# Side-chain changes in a minibinder against a ferredoxin-type domain

The target was a 2Fe-2S ferredoxin-type domain-containing protein.

Target sequence: MSTFPVLVQPAGLRFDAPTDTSVLLAAQAAGIKLPSSCRNGTCRACMCLLLEGEISYRIEWPGLSRDEKEEGWILPCVARAESALEIQAPLAAPIEAAAAPPRPLTGARR

Starting minibinder sequence: PYYLRTEEGRRRMYYEIADRVKELFPGADVREALQEDVLRMLIERKGREYLFQFFVEDGELIVNFIEDKSPPRRFDYALQEEEFFRFIREVAQQ

All structures and effects on binding described here were predicted by a model, and should be read as plausible estimates rather than measurements.

## The loop at binder position 69 and the first strand

The first variant carried Lys69Arg, at a binder loop lysine that rested against target Glu68. The change was predicted to be neutral, and the starting design remained the parent sequence. The arginine formed a salt bridge with Glu68 but also approached target Arg44, so attraction and repulsion may have cancelled.

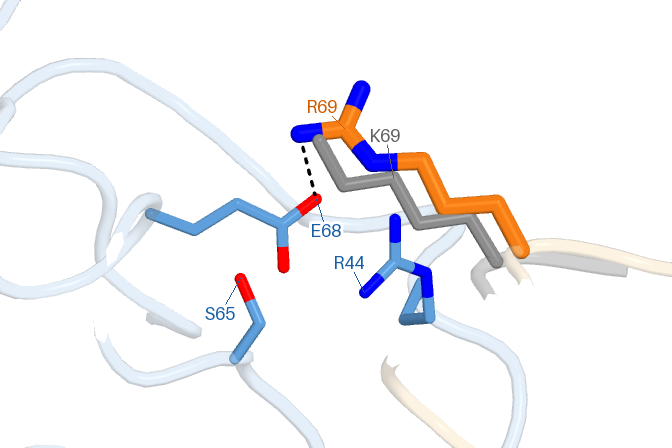
Lys69Arg with target Arg44, Ser65 and Glu68, showing the old side chain in gray, the new one in orange and target residues in blue. The close-ups each come from a single predicted structure, whose polar contacts are dashed; a bond that most other predictions lack is treated as absent in the text.

In the binder's first strand, Arg31Met replaced an arginine that lay against target Trp61. Computed binding held level, and the change was not kept. Methionine touched the same tryptophan, suggesting that this contact depended more on a long side chain than on charge.

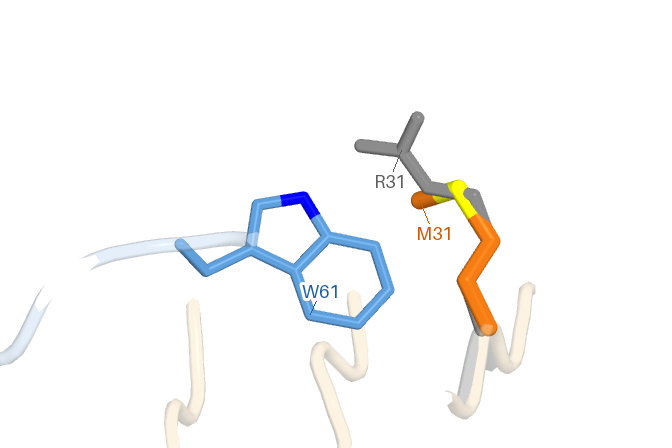
Arg31Met beside target Trp61.

## The sheet opposite target Asn40 and Thr42

Glu32Gln/Val38Leu/Phe55Arg altered three binder strands at once. Glu32 had only grazed target Trp61, whereas Val38 and Phe55 both met target Thr42. Computed binding went down sharply, and the variant could not be placed reliably on the target. Exchanging an aromatic ring for a charged group beside Thr42 was a plausible cause, although the changes were not separated.

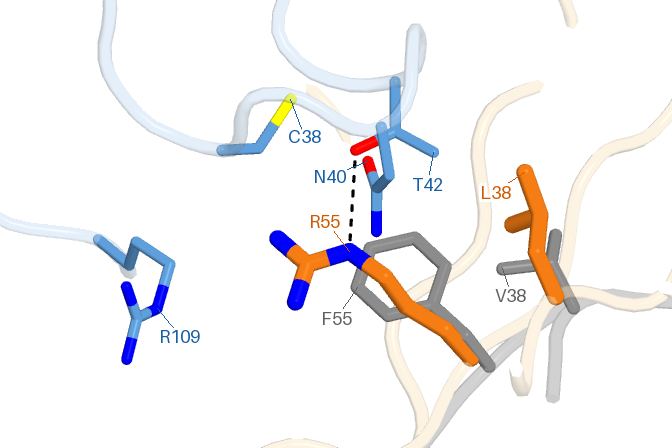
Phe55Arg and Val38Leu with target Cys38, Asn40, Thr42 and Arg109.

Arg40Val shortened a second-strand residue that had hydrogen-bonded to the backbone of target Asn40 and leaned on target Ile59 and Trp61. This was predicted to be beneficial, and the variant became the parent sequence. Valine retained only the Trp61 contact, but new hydrogen bonds joined binder Gln35 to the target Arg58 backbone, the binder Gly47 backbone to target Arg66, and binder Asp68 to target Ser65. A small, strand-favoring residue may have let the sheet settle differently.

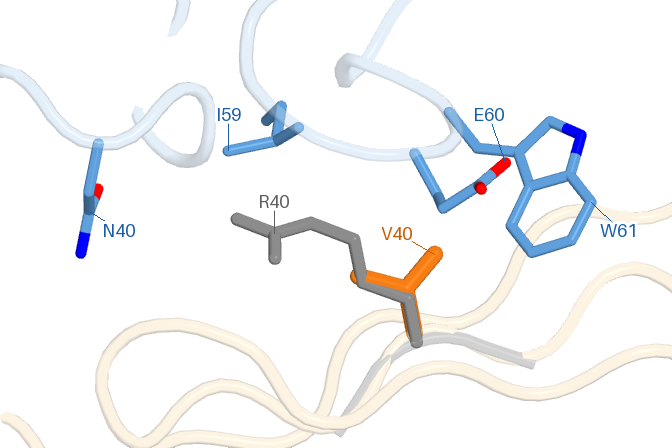
Arg40Val with target Asn40, Ile59, Glu60 and Trp61.

## The loops facing target Ser65 to Asp67

Gly47Gln/Asp68Arg changed two of those binder residues. Gly47 bonded through its backbone to target Arg66, while Asp68 bonded to target Ser65 and the backbones of Arg66 and Asp67, despite the nearby negative charge of Asp67. The pair was predicted to be strongly deleterious, and no dependable complex emerged. Arginine might have seemed a better partner for Asp67, but its side chain could not accept hydrogen bonds as aspartate did. Losing the flexibility of glycine may also have mattered.

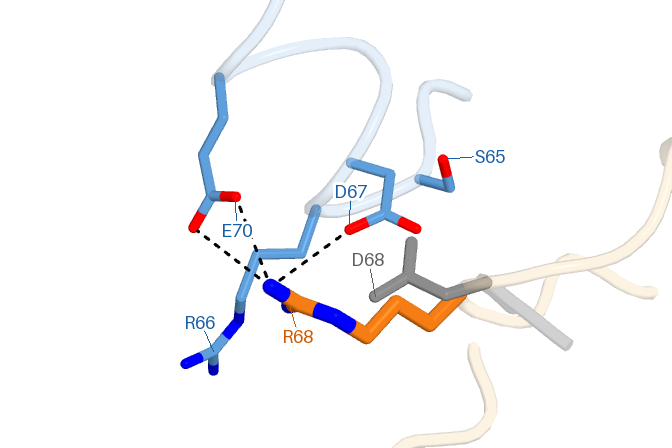
Asp68Arg with target Ser65, Arg66, Asp67 and Glu70.

In Leu42Gln/Glu67Asp/Asp68Tyr, the same aspartate was replaced along with binder Leu42, which contacted target Trp61, and binder Glu67, which brushed target Ser65. Computed binding went far down, leaving the binder's position uncertain. Either a polar amide beside the tryptophan or the removal of the aspartate's hydrogen bonds could have been responsible.

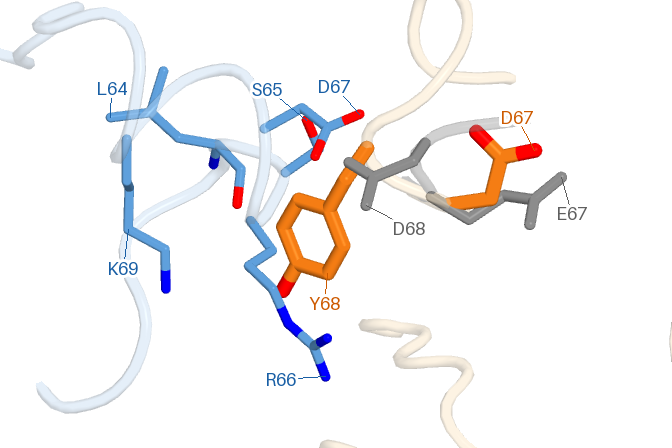
Asp68Tyr and Glu67Asp, superimposed on the parent's pose, with target Leu64, Ser65, Arg66, Asp67 and Lys69.

## The sheet around target Trp61 and Gly63

Binder Leu51, in the third strand, touched target Trp61, and binder Ile66, in the fourth, covered target Gly63, Leu64 and Ser65. Changing them together, as Leu51Phe/Ile66Val, was predicted to be highly deleterious. No trustworthy arrangement was obtained, so it could only be inferred that phenylalanine crowded the tryptophan or that valine left a gap.

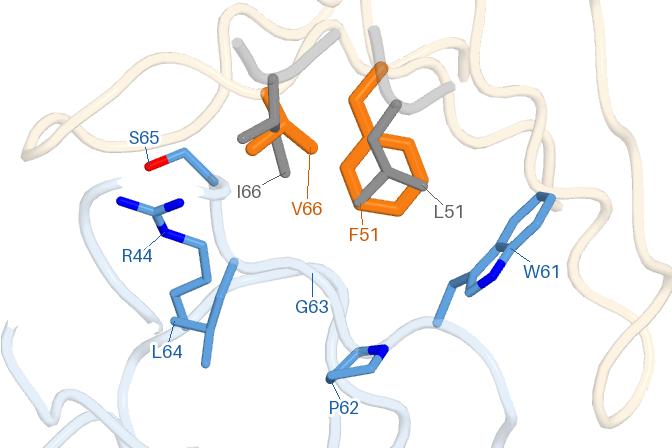
Leu51Phe/Ile66Val with target Arg44, Trp61, Pro62, Gly63, Leu64 and Ser65.

Gln53Thr/Ile66Phe enlarged that isoleucine and shortened binder Gln53, which hydrogen-bonded to the target Gly41 backbone and adjoined Thr42. Computed binding went down steeply, and the contacts could not be assigned. Threonine was probably too short to reach Gly41, though this variant alone could not apportion the loss.

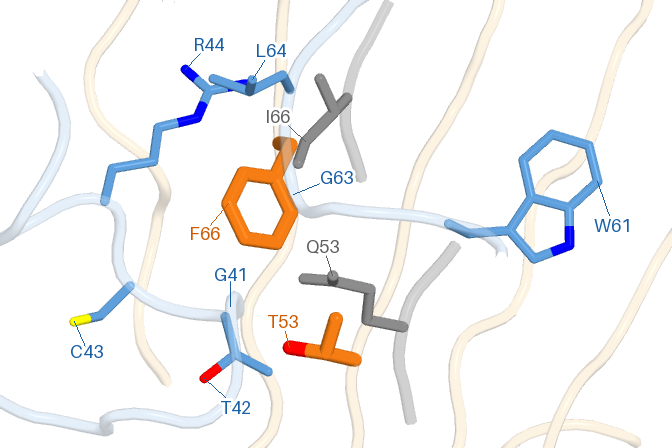
Gln53Thr/Ile66Phe with target Gly41, Thr42, Cys43, Arg44, Trp61, Gly63 and Leu64.

The single change Glu32Met affected the first-strand glutamate at the fringe of target Trp61. It was predicted to be deleterious. Methionine found no lasting partner on the target, while binder Gln35 lost its bond to the target Arg58 backbone and binder Leu51 parted from Trp61. The effect appeared indirect, and the contacts did not reveal its origin.

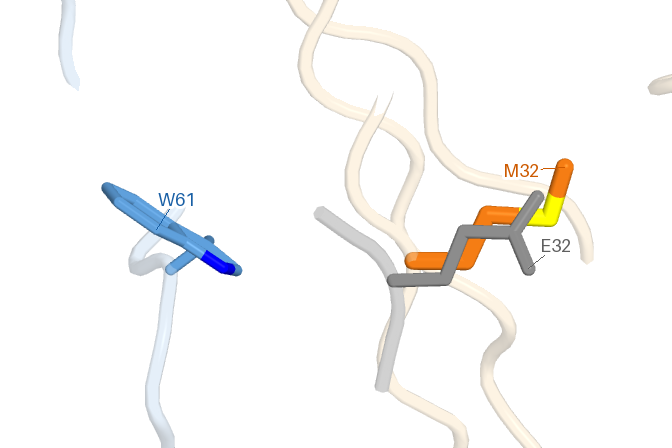
Glu32Met with target Trp61.

Val40Met/Gly47Asp/Phe55His involved binder residues that contacted target Trp61, Arg66 and Thr42, respectively. With these changes, computed binding went down. Met40 reached target Ile59 as well as Trp61, and His55 stayed against Thr42, but Asp47 made no consistent contact. Binder Asp68 also lost its bonds to target Ser65 and the Arg66 backbone, and binder Glu49 no longer lay along Arg66. Replacing the glycine may have disturbed this region, although that change was not isolated.

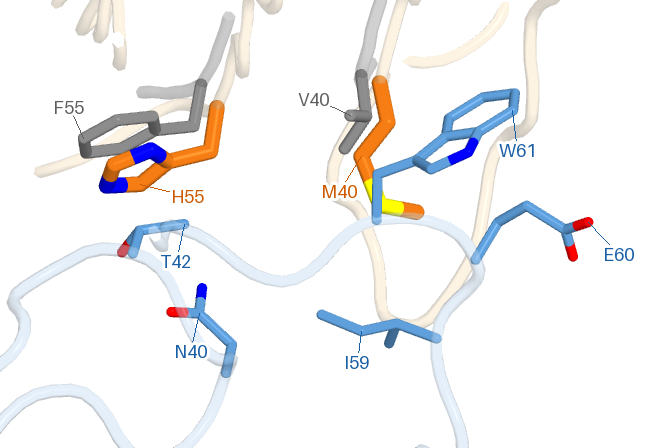
Val40Met and Phe55His with target Asn40, Thr42, Ile59, Glu60 and Trp61.

## The acidic residues beside target Arg66

Glu49Lys/Asp68Ser replaced the binder glutamate that formed a salt bridge with target Arg66, together with the aspartate bonded to target Ser65 through Asp67. The combination was predicted to be severely deleterious, with no well-defined binding mode. Lysine would be expected to repel Arg66, and serine could probably reproduce only part of the aspartate's bonding.

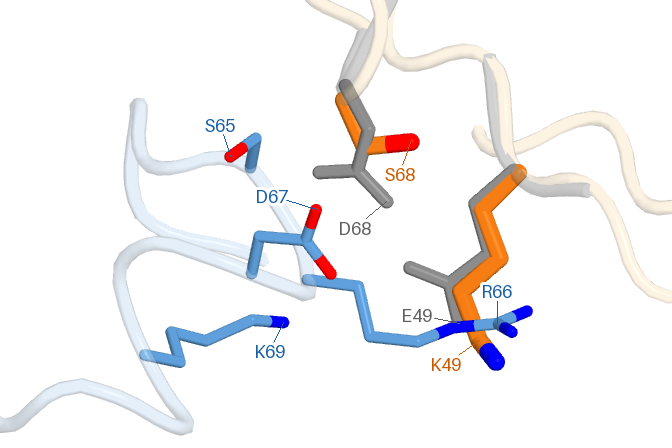
Glu49Lys/Asp68Ser, superimposed on the parent's pose, with target Ser65, Arg66, Asp67 and Lys69.

## The strands across target Asn40, Thr42 and Gly63

Val40Arg/Phe55Tyr/Lys69Gly returned arginine to the place of the valine touching target Trp61, added a hydroxyl to the ring against target Thr42, and removed a lysine that by then had no regular target partner. Computed binding went up, making this the parent sequence. Binder Arg40 recovered its bond to the target Asn40 backbone and lay against Ile59 and Trp61, while binder Gln35 lost its bond to target Arg58. Tyr55 remained on Thr42, and Gly69 made no stable contact. Because valine had earlier outperformed arginine, the gain may have come from tyrosine, glycine or their combination with Arg40.

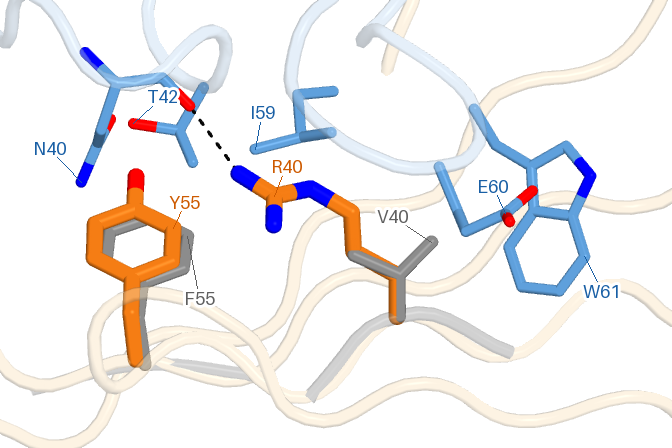
Val40Arg and Phe55Tyr with target Asn40, Thr42, Ile59, Glu60 and Trp61.

Val38Ile/Ile66Phe enlarged the binder valine next to target Thr42 and the isoleucine spanning target Gly63 to Ser65. The variant was predicted to be beneficial and was adopted as the parent sequence. Ile38 now met target Asn40, Phe66 rested on Gly63, and binder Arg40 gained a hydrogen bond to the target Glu60 backbone. Glycine leaves its backbone exposed, which may have suited a flat ring. The earlier loss with Gln53Thr/Ile66Phe thus pointed toward Gln53Thr, although the surrounding sequence had also changed.

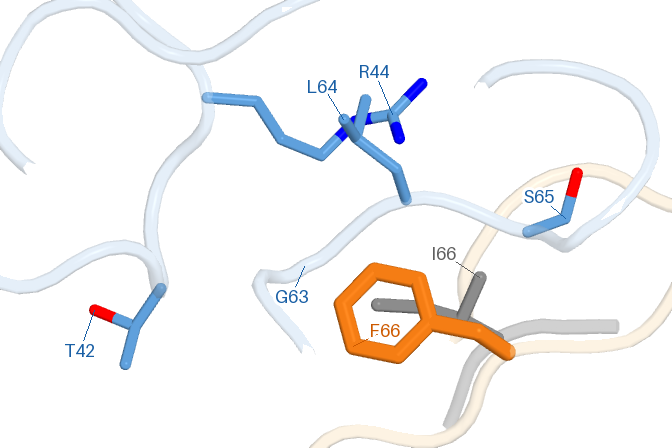
Ile66Phe with target Thr42, Arg44, Gly63, Leu64 and Ser65.

## The rim of the interface

Pro71Lys exchanged a binder loop proline that had no persistent contact with the target. Computed binding was essentially unchanged, and the parent sequence was retained. Lysine likewise found no partner. Elsewhere, binder Phe66 reached target Leu64 and the binder Gly69 backbone bonded to target Asp67, perhaps offsetting the lost bond between binder Asp68 and target Ser65.

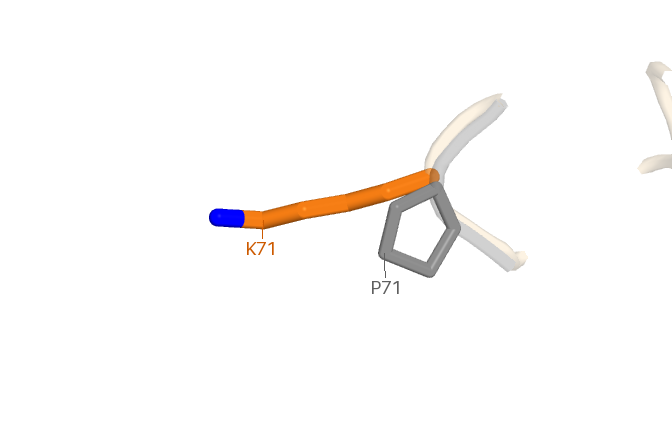
Pro71Lys, with no target residue near enough to be drawn.

Ala33Arg lengthened a first-strand residue that sat against target Glu60. It was predicted to be neutral and was not carried forward. Arginine touched both Glu60 and Trp61 but formed no salt bridge, which may explain why the added charge brought no advantage.

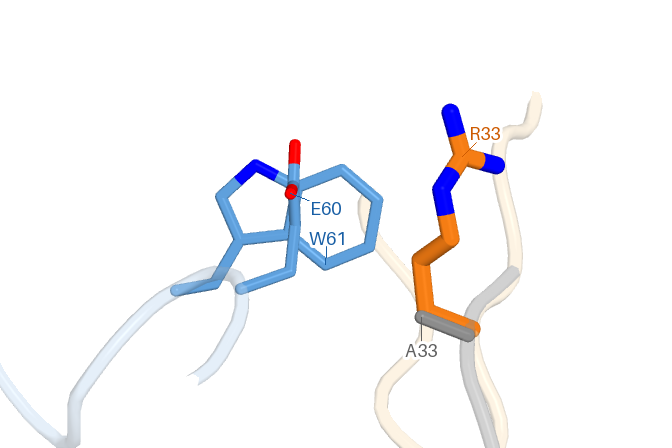
Ala33Arg with target Glu60 and Trp61.

## The third strand against target Trp61

Leu51Ile moved the branch point of the binder leucine adjoining target Trp61. Computed binding stayed about the same, so leucine was kept. Isoleucine preserved the tryptophan contact, presumably through its similar size and nonpolar character, although binder Arg40 lost its bond to the target Glu60 backbone.

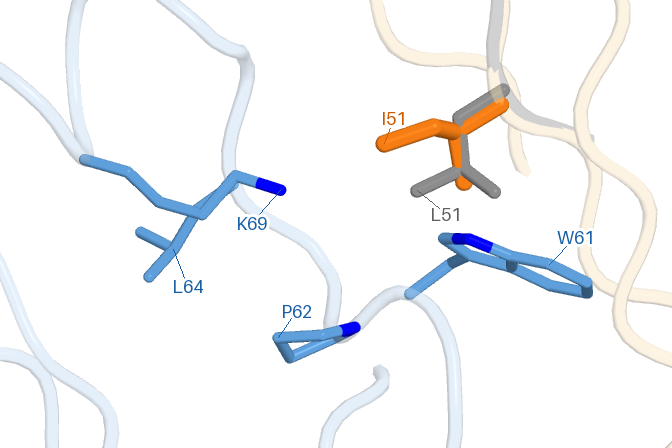
Leu51Ile with target Trp61, Pro62, Leu64 and Lys69.

Leu51Asp put a short acidic side chain at the same Trp61 contact. This was predicted to be strongly deleterious, and the binder no longer took up a reliable position. The likely cause was the loss of nonpolar contact, compounded by the cost of stripping water from a carboxylate beside the indole ring.

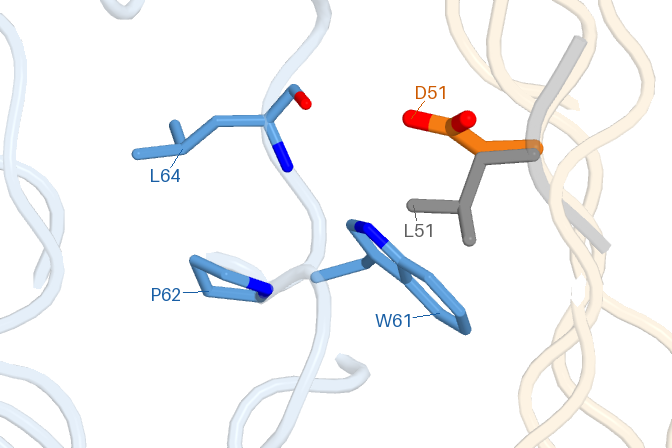
Leu51Asp with target Trp61, Pro62 and Leu64.

## The interface as a whole

The best design was the parent sequence established by Val38Ile/Ile66Phe. It differed from the start by Val38Ile/Phe55Tyr/Ile66Phe/Lys69Gly, position 40 having returned to arginine. Its computed binding was far above that of the starting design, and its interface was predicted with confidence.

Final minibinder sequence: PYYLRTEEGRRRMYYEIADRVKELFPGADVREALQEDILRMLIERKGREYLFQFYVEDGELIVNFFEDGSPPRRFDYALQEEEFFRFIREVAQQ

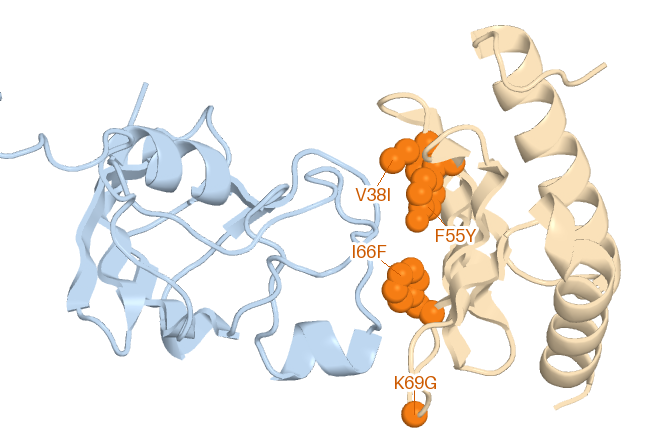
The final complex, with the target in pale blue, the binder in pale orange and side chains that differ from the start as orange spheres.

The predictions favored a sheet that surrounded target Trp61 with nonpolar surface, supplied by binder Leu42, Leu51 and the long side chains of Arg31 and Arg40. Position 51 suited leucine or isoleucine, position 31 accepted methionine, and position 40 accommodated valine or arginine. Against target Asn40 to Thr42, the preferred binder combination was Ile38, an aromatic Tyr55, and the amides Gln53 and Asn64, which bonded to the target backbone. In that setting, binder Phe66 covered target Gly63.

Around this center, the favored design paired acidic binder residues with target arginines, Glu36 with Arg58 and both Glu49 and Asp68 with Arg66, and kept hydrogen bonds from binder Gln35, Gly47 and Asp68. The predictions argued most directly against aspartate at binder position 51 and methionine at position 32. Every variant that replaced binder Leu42, Gly47, Glu49, Gln53 or Asp68, or introduced Phe51 or Arg55, also lowered computed binding, though always in the company of other changes. Added positive charge at binder positions 33 and 71 offered no predicted gain.